# Fitting an antibody Fv to a DUF4430 domain surface

This site on the DUF4430 domain-containing protein from Secundilactobacillus mixes nonpolar side chains with charged groups and exposed loop backbone. A binder has to cover the greasy parts while offering partners to the polar groups that it takes away from water.

The target sequence: MKKIMVTLAVGMGMFGVLGGSTITASAAKVHTGIPKVFRNKTYKAKTFHEEGLASHASIKFGTKAMRYTPAFAIDVYTTYKVKYKYLGKHTYYLVGRIYGNAPEGGIPWRYKIKYYNAHKIYAKDLTFANPRYTNFIFRR

The starting antibody Fv: VH: QVQLVQSGAEVKKPGASVKVSCKASGYTFTDSAMHWVRQAPGQGLEWMGYIIASNGVAKYNEKFKGKATMTSDTSASTAYMELSSLRSDDTAVYYCARYGNPSYGNLGYWGQGTTVTVSS VL: DIVMTQSPSTLSASVGDRVTITCKASQSIDKYLAWYQQKPGKAPKLLISDASKLQSGVPSRFSGSGSGTEFTLTISSLQPDDFATYFCQQSKGLRLTFGQGTKLEIK

Predicted starting complex, target first:
Amino acid sequence: MKKIMVTLAVGMGMFGVLGGSTITASAAKVHTGIPKVFRNKTYKAKTFHEEGLASHASIKFGTKAMRYTPAFAIDVYTTYKVKYKYLGKHTYYLVGRIYGNAPEGGIPWRYKIKYYNAHKIYAKDLTFANPRYTNFIFRR
Amino acid sequence: QVQLVQSGAEVKKPGASVKVSCKASGYTFTDSAMHWVRQAPGQGLEWMGYIIASNGVAKYNEKFKGKATMTSDTSASTAYMELSSLRSDDTAVYYCARYGNPSYGNLGYWGQGTTVTVSS
Amino acid sequence: DIVMTQSPSTLSASVGDRVTITCKASQSIDKYLAWYQQKPGKAPKLLISDASKLQSGVPSRFSGSGSGTEFTLTISSLQPDDFATYFCQQSKGLRLTFGQGTKLEIK
Repeated sequence: MKKIMVTLAVGMGMFGVLGGSTITASAAKVHTGIPKVFRNKTYKAKTFHEEGLASHASIKFGTKAMRYTPAFAIDVYTTYKVKYKYLGKHTYYLVGRIYGNAPEGGIPWRYKIKYYNAHKIYAKDLTFANPRYTNFIFRR
Repeated sequence: QVQLVQSGAEVKKPGASVKVSCKASGYTFTDSAMHWVRQAPGQGLEWMGYIIASNGVAKYNEKFKGKATMTSDTSASTAYMELSSLRSDDTAVYYCARYGNPSYGNLGYWGQGTTVTVSS
Repeated sequence: DIVMTQSPSTLSASVGDRVTITCKASQSIDKYLAWYQQKPGKAPKLLISDASKLQSGVPSRFSGSGSGTEFTLTISSLQPDDFATYFCQQSKGLRLTFGQGTKLEIK
């Protein structure tokens, strides 16, 4: 049985990992809110160019919500009531809901985020139709 | 609920200009781009471009550069498309549209259309 | 520009028929294809996104498939409300292009 250990902000030094038990994504404990390592931080992706325009994506994390601005800012959205699972290897699976242009009760929205350090993450929007405008290395 | 309400039909002479409006409600106007699509009589759909409401930057289909000018007024939650130097082949229905949630690149919300007729 | 070519241009069918409309892209658009239905005098209505993702409120008799350059829209059992013009549309980049349309008529 292998244990998936939560690793601190320094990420690269996995000194807390012990021989032990395995935690899969389906068995991982659900936590309420934004993971502490991202909480109240804003990250920006690198500028890229397409069809004569330049843009970058960004993510603003709150305590229980997150605002995602895809590159070119053509559909900005906030995900509310966020919960997360830690998947090991500094990776977090976040689920929340978007409202407004959604049916009553909102629709689920999902992210997978790898934490490198306080200044660098890799974030994937798993729900957005075209990931080439959302999935980047984000820095602060 | 998202609504896009366009200005009424226009009849113009060749050489004139027309400005079509698209008033948006039911969402934060600056969170989404507004697309414009035309449909000539008996023809298919033709994408004209979009304007990013948050910063006023527009991207045009090359065919319509110099013909169309897209603008927006964030205080009125309204997008505009102006056609200049009108010709008879500018006769069409003009739609405003925006992406549907949670879709990207797919136009989920459409205005009712504005018929522009150019005749001498 | 990415050219979208639909076939057939016109399709005659009866209520209860299974119908298939094809859309071809001039280059790979991965899965970034939408299908629209348009009735006379009305704005288009989005049916399917991402080649196969059925939109909320669209009947399950509609389905889409394909990737790359070749895509299909299928209506498994045609209903009276389904006689309309159908358009495909690609969205691989920031520029959108539509197929020329397929008119589905009652036989």

All structures and binding effects here are computational estimates, which only experiments could confirm. Binder residues are labelled heavy or light, and numbering runs sequentially along each chain rather than following an antibody scheme. Each round modifies the reference, meaning the best design so far.

## Round 1: heavy K59H

With heavy K59H, the design is expected to be a stronger binder, and it becomes the reference. The lysine, in CDR-H2, hydrogen-bonds to the backbone of target E51 and rests against target L53. Histidine keeps the leucine contact and also hydrogen-bonds to target E51, while heavy Y99 gains contact with target D75. A compact ring may hold its polar group in place more readily than a flexible lysine.

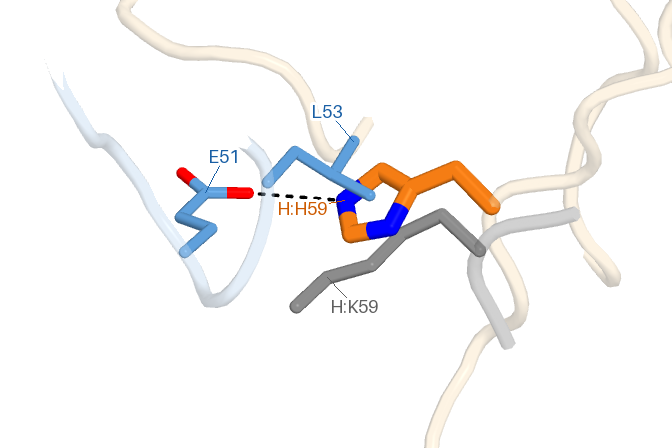
Heavy K59H beside target E51 and L53, with the old side chain gray, the new one orange and target residues blue. In every panel, a dashed line is a polar contact in that particular model; a bond that most other predictions lack is treated as absent in the text.

## Round 2: heavy N101H

Heavy N101H leaves expected binding about the same, so the reference stands. In CDR-H3, the asparagine touches target N101 and hydrogen-bonds to its backbone. Histidine keeps the contact and reaches target I107, but gives up the bond; light L94 also loses its packing against target E51. The gains and losses plausibly cancel.

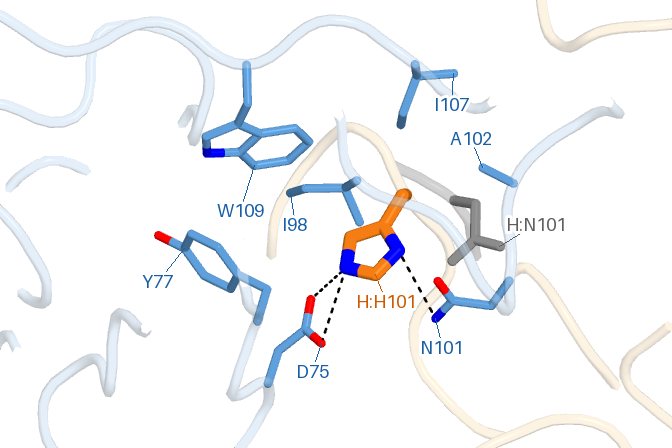
Heavy N101H with target N101, A102, I107 and W109.

## Round 3: light L94K

Light L94K is expected to give a far weaker binder and is dropped. This CDR-L3 leucine nestles among target E50, E51, F72 and Y133, with a backbone hydrogen bond to E51. The lysine variant cannot be placed reliably on the target, so its contacts are unknown. Despite the nearby glutamates, the aromatic rings probably call for a nonpolar partner.

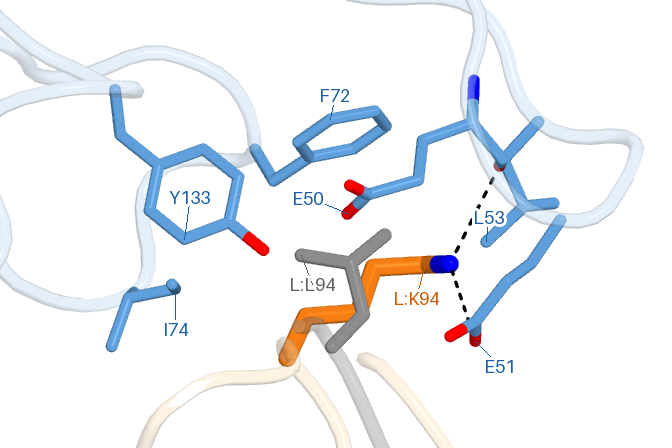
Light L94K with target E50, E51, F72 and Y133.

## Round 4: heavy A33F/H59K/Y104R and light L94F

Combining heavy A33F/H59K/Y104R with light L94F yields a design expected to be a weaker binder, and none of the changes is kept. Heavy F33 touches target F72 and I74 but lacks alanine's backbone bond to I74. Heavy K59 loses the bond to target E51, and heavy R104 abandons tyrosine's contacts with target I74, N130 and Y133. Light F94 stays against the aromatic rings without leucine's backbone bond to target E51.

New polar links, from heavy Y50 to target E51 and heavy R98 to target D75, apparently fail to compensate. No single change can be blamed.

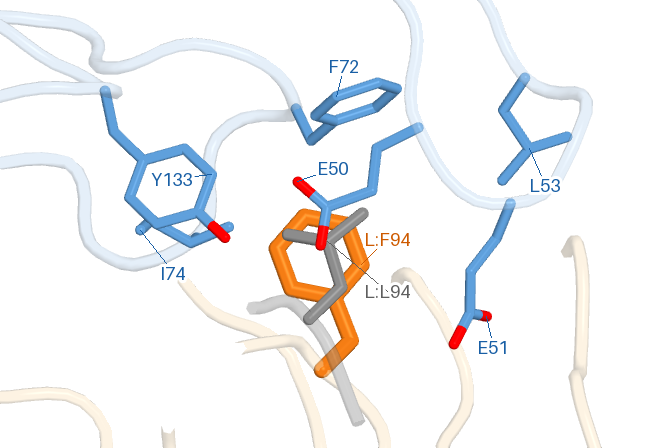
Light L94F with target E50, F72, I74 and Y133.

## Round 5: heavy I52T/P102A/S103R and light Y32E

Heavy I52T/P102A/S103R plus light Y32E is expected to be a weaker binder, leaving the reference unchanged. Heavy position 52 trades target F72 for A73, while heavy A102 retains target W109 but loses proline's contact with I107. Heavy R103, replacing a serine with no steady partner, only grazes target D75. Light E32 scarcely reaches target N130, where tyrosine makes firm contact. Hydrogen bonds to target E51 and N130 also disappear, so the cost may be spread across the interface.

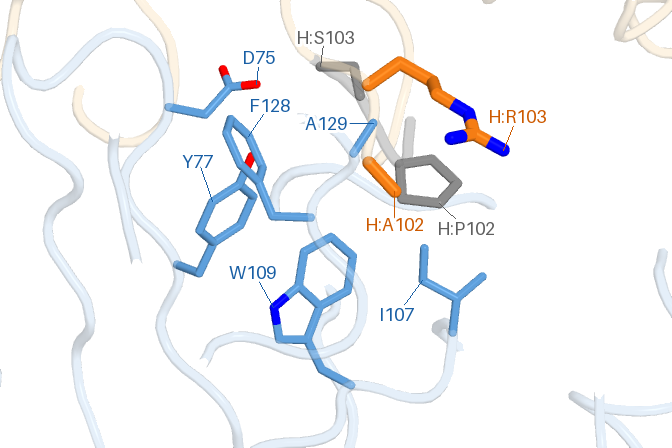
Heavy P102A/S103R with target D75, I107 and W109.

## Round 6: heavy D31I

A weaker binder is expected from heavy D31I, so aspartate stays. This CDR-H1 residue forms a salt bridge with target R67 and pairs its backbone with that of target V76. Isoleucine preserves the pairing and touches target N101, but cannot complement the arginine's charge. The missing salt bridge is the likeliest cause, although the bond from heavy H59 to target E51 and some packing elsewhere go too.

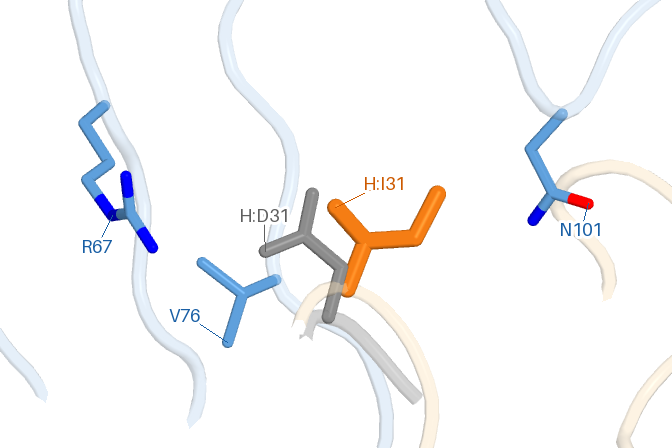
Heavy D31I with target R67, V76 and N101.

## Round 7: heavy I52Y

The heavy I52Y variant is expected to bind about as well as the reference and is not adopted. Isoleucine lies against target F72, whereas tyrosine meets target A73 and V76; light L94 meanwhile loses target E50. This CDR-H2 position seems able to exchange one nonpolar contact surface for another.

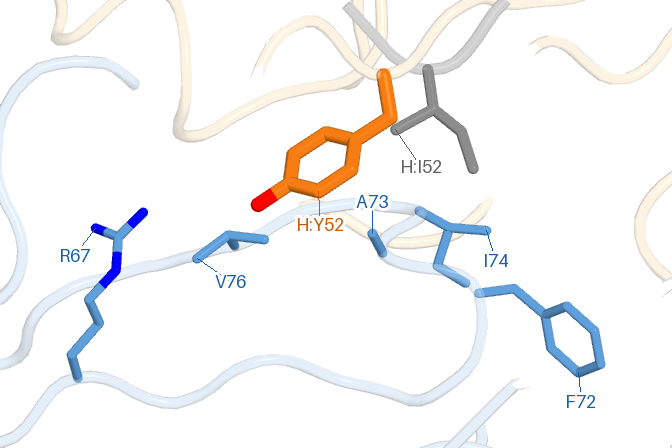
Heavy I52Y with target F72, A73 and V76.

## Round 8: heavy S32Y/N101V/P102Y and light Y32G

Together, heavy S32Y/N101V/P102Y and light Y32G are expected to make a much weaker binder, and the set is discarded. Heavy Y32 exchanges serine's hydrogen bond to target D75 for one to target N101 and adds packing nearby. Heavy V101 reaches target I107 and W109 but loses the bond to the target N101 backbone, while heavy Y102 keeps I107 and lets go of W109.

Light G32 no longer covers target N130, and hydrogen bonds from heavy H59 and light K92 vanish. The added packing appears insufficient to offset these scattered losses.

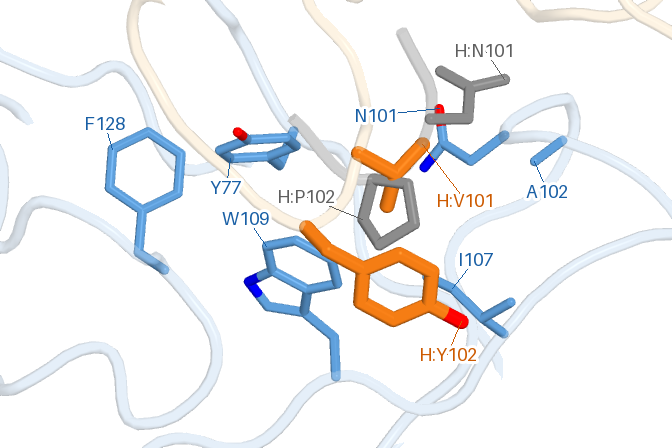
Heavy N101V/P102Y with target N101, I107 and W109.

## Round 9: light L94A

With light L94A, the Fv is expected to be a weaker binder, so leucine remains. Alanine still touches target E50 and F72, but loses Y133 and the contacts with E51. The binder also shifts: heavy D31 pairs with the backbone of target Y77 instead of V76, and heavy A33 leaves target I74. Leucine's bulk may therefore help position the whole Fv.

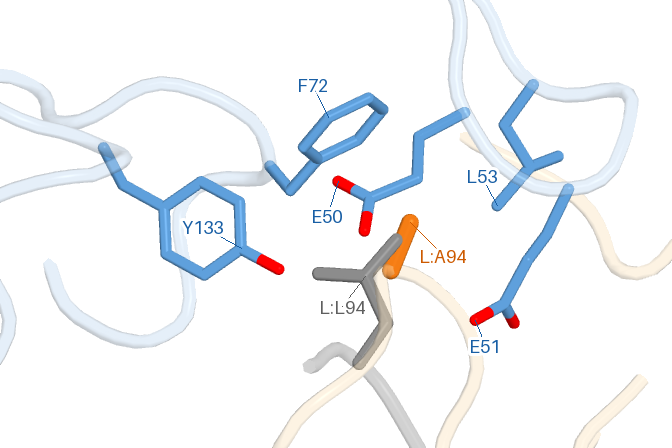
Light L94A with target E50, E51, F72 and Y133.

## Round 10: heavy Y50M/V57T/N101P and light K92R

Heavy Y50M/V57T/N101P with light K92R is expected to be a far stronger binder, and all four changes enter the reference. Heavy M50 loses tyrosine's contact with target I74, and heavy T57 brushes target L53 where valine has no steady contact. Heavy P101 gives up the hydrogen bond to target N101 and only skims it, while neighbouring heavy P102 gains target I98. At light position 92, the backbone bond moves from target N130 to R132, bringing like charges close.

These contacts do not explain so large a gain. Proline might stiffen CDR-H3 in a suitable shape, but its effect is not isolated.

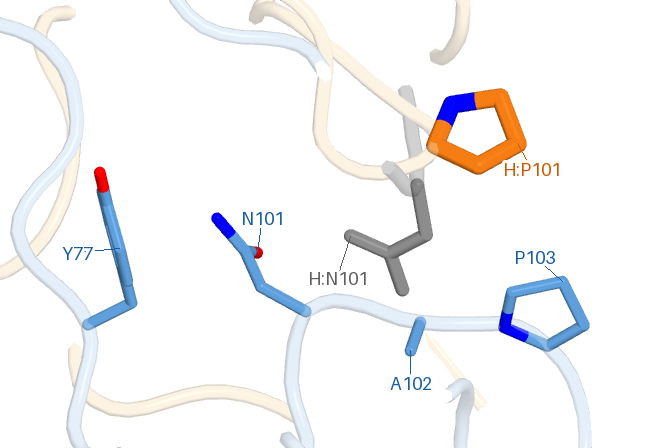
Heavy N101P with target Y77, N101, A102 and P103.

## Round 11: heavy R98T/S103N

A stronger binder is expected from heavy R98T/S103N, and the pair is carried forward. Heavy R98 makes only glancing contact with target N101, and threonine has no steady partner. Heavy position 103 moves its faint contact from target D75 to A129.

The clearer gains lie elsewhere: heavy V2 and Y27 close against target N101, and heavy A33 regains its packing with target I74, though heavy P102 loses target I98. Removing the long arginine may let its neighbours approach, but either change could contribute.

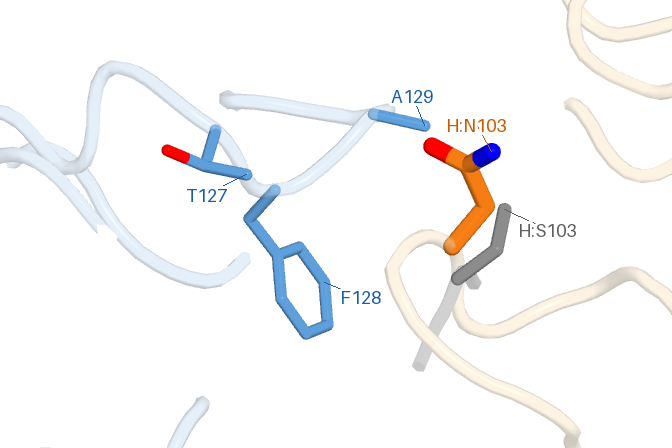
Heavy S103N with target T127, F128 and A129.

## Round 12: heavy D31S/P101F/P102L and light Y32N

The design carrying heavy D31S/P101F/P102L and light Y32N is expected to be a far weaker binder and is set aside. Heavy S31 maintains backbone pairing but loses the salt bridge to target R67, echoing round 6. Heavy F101 trades target N101 and W109 for I98 and Y99, while heavy L102 keeps proline's partners.

Light N32 just grazes target N130, whereas tyrosine spans target A129 to P131. Backbone bonds from heavy A33 and Y99 are lost as well. Replacing both prolines may loosen CDR-H3, though the effects cannot be separated.

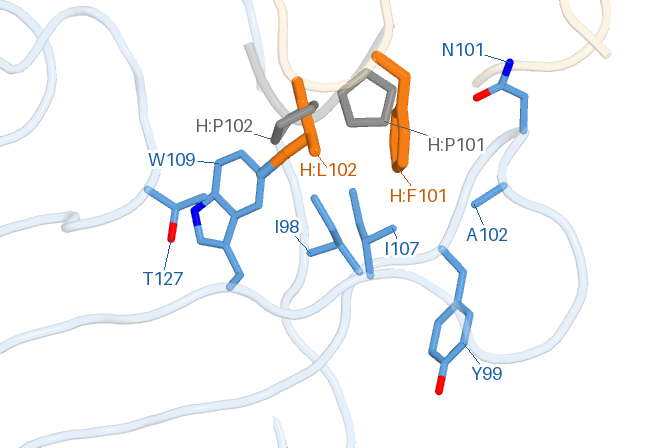
Heavy P101F/P102L with target I98, Y99, I107 and W109.

## Round 13: heavy S32H/P101Y/Y104W and light K31L

Heavy S32H/P101Y/Y104W and light K31L produce what is expected to be a weaker binder, so the reference holds. Heavy H32 turns serine's faint contact with target D75 into a hydrogen bond. Heavy Y101 swaps target W109 for P103, and heavy W104 leaves target D75 while adding I74, N130 and Y133.

The light chain gives ground: positions 31 and 32 lose target A129, light R92 loses packing against target R132, and light R95 loses its backbone bond to target E51. Bulkier heavy-chain residues may gain contact at the light chain's expense.

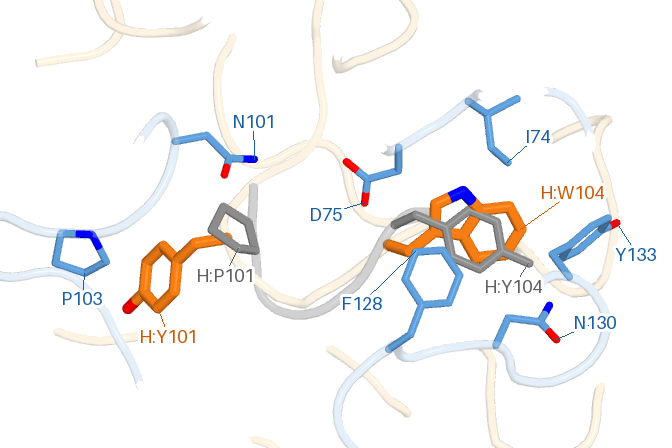
Heavy P101Y/Y104W with target I74, N101, P103, F128 and Y133.

## Round 14: light L94Y

Light L94Y is expected to make the Fv a much weaker binder and is not retained. The reference leucine sits against target F72 and Y133, with backbone bonds to target E51 and Y133. No dependable bound arrangement emerges for tyrosine. Alongside the lysine, alanine and phenylalanine variants, this suggests a preference for a medium-sized aliphatic side chain.

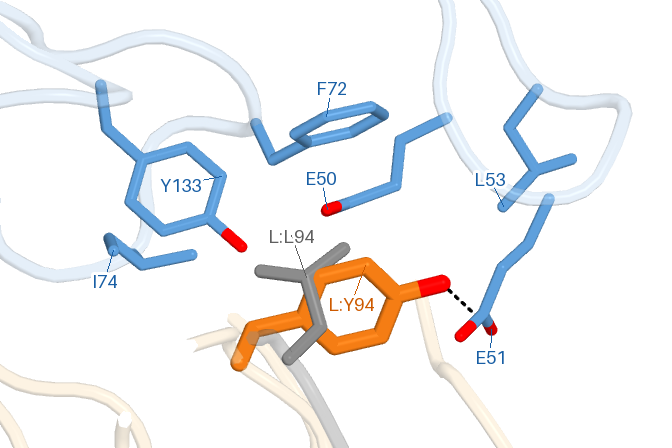
Light L94Y with target E51, F72 and Y133.

## The resulting design

The best design is the round 11 reference, carrying heavy Y50M/V57T/K59H/R98T/N101P/S103N and light K92R. It is expected to be a far stronger binder than the start, and its interface is predicted with confidence.

Its sequence: VH: QVQLVQSGAEVKKPGASVKVSCKASGYTFTDSAMHWVRQAPGQGLEWMGMIIASNGTAHYNEKFKGKATMTSDTSASTAYMELSSLRSDDTAVYYCATYGPPNYGNLGYWGQGTTVTVSS VL: DIVMTQSPSTLSASVGDRVTITCKASQSIDKYLAWYQQKPGKAPKLLISDASKLQSGVPSRFSGSGSGTEFTLTISSLQPDDFATYFCQQSRGLRLTFGQGTKLEIK

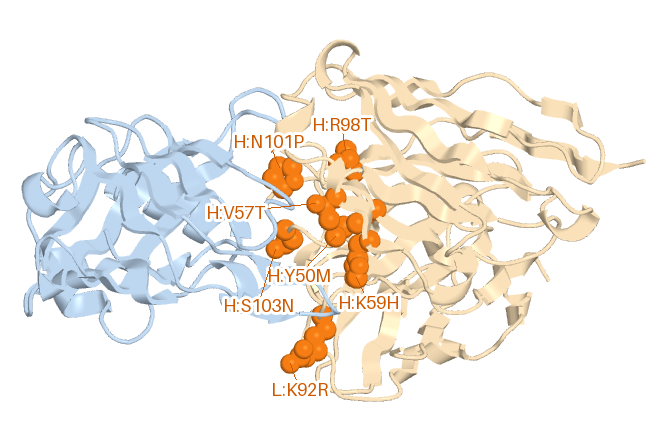
The final complex, with the target pale blue, the binder pale orange and side chains that differ from the start as orange spheres.

## What this target wants from a binder

The clearest preferences come from single changes. The predictions favor leucine at light 94 against target F72 and Y133, an acidic side chain at heavy 31 facing target R67, and histidine over lysine at heavy 59 beside target E51. Heavy 52 accepts either isoleucine or tyrosine.

With less certainty, since the evidence comes from combined changes, they favor a small heavy A33 pairing with the target I74 backbone, prolines at heavy 101 and 102 against target I107 and W109, and tyrosines at heavy 104 and light 32 along target F128 to P131. A short side chain at heavy 98 may help the binder close around target N101.

The predictions argue against a charged, tiny or aromatic residue at light 94, against removing the charge at heavy 31, and against adding bulk at the cost of existing backbone hydrogen bonds.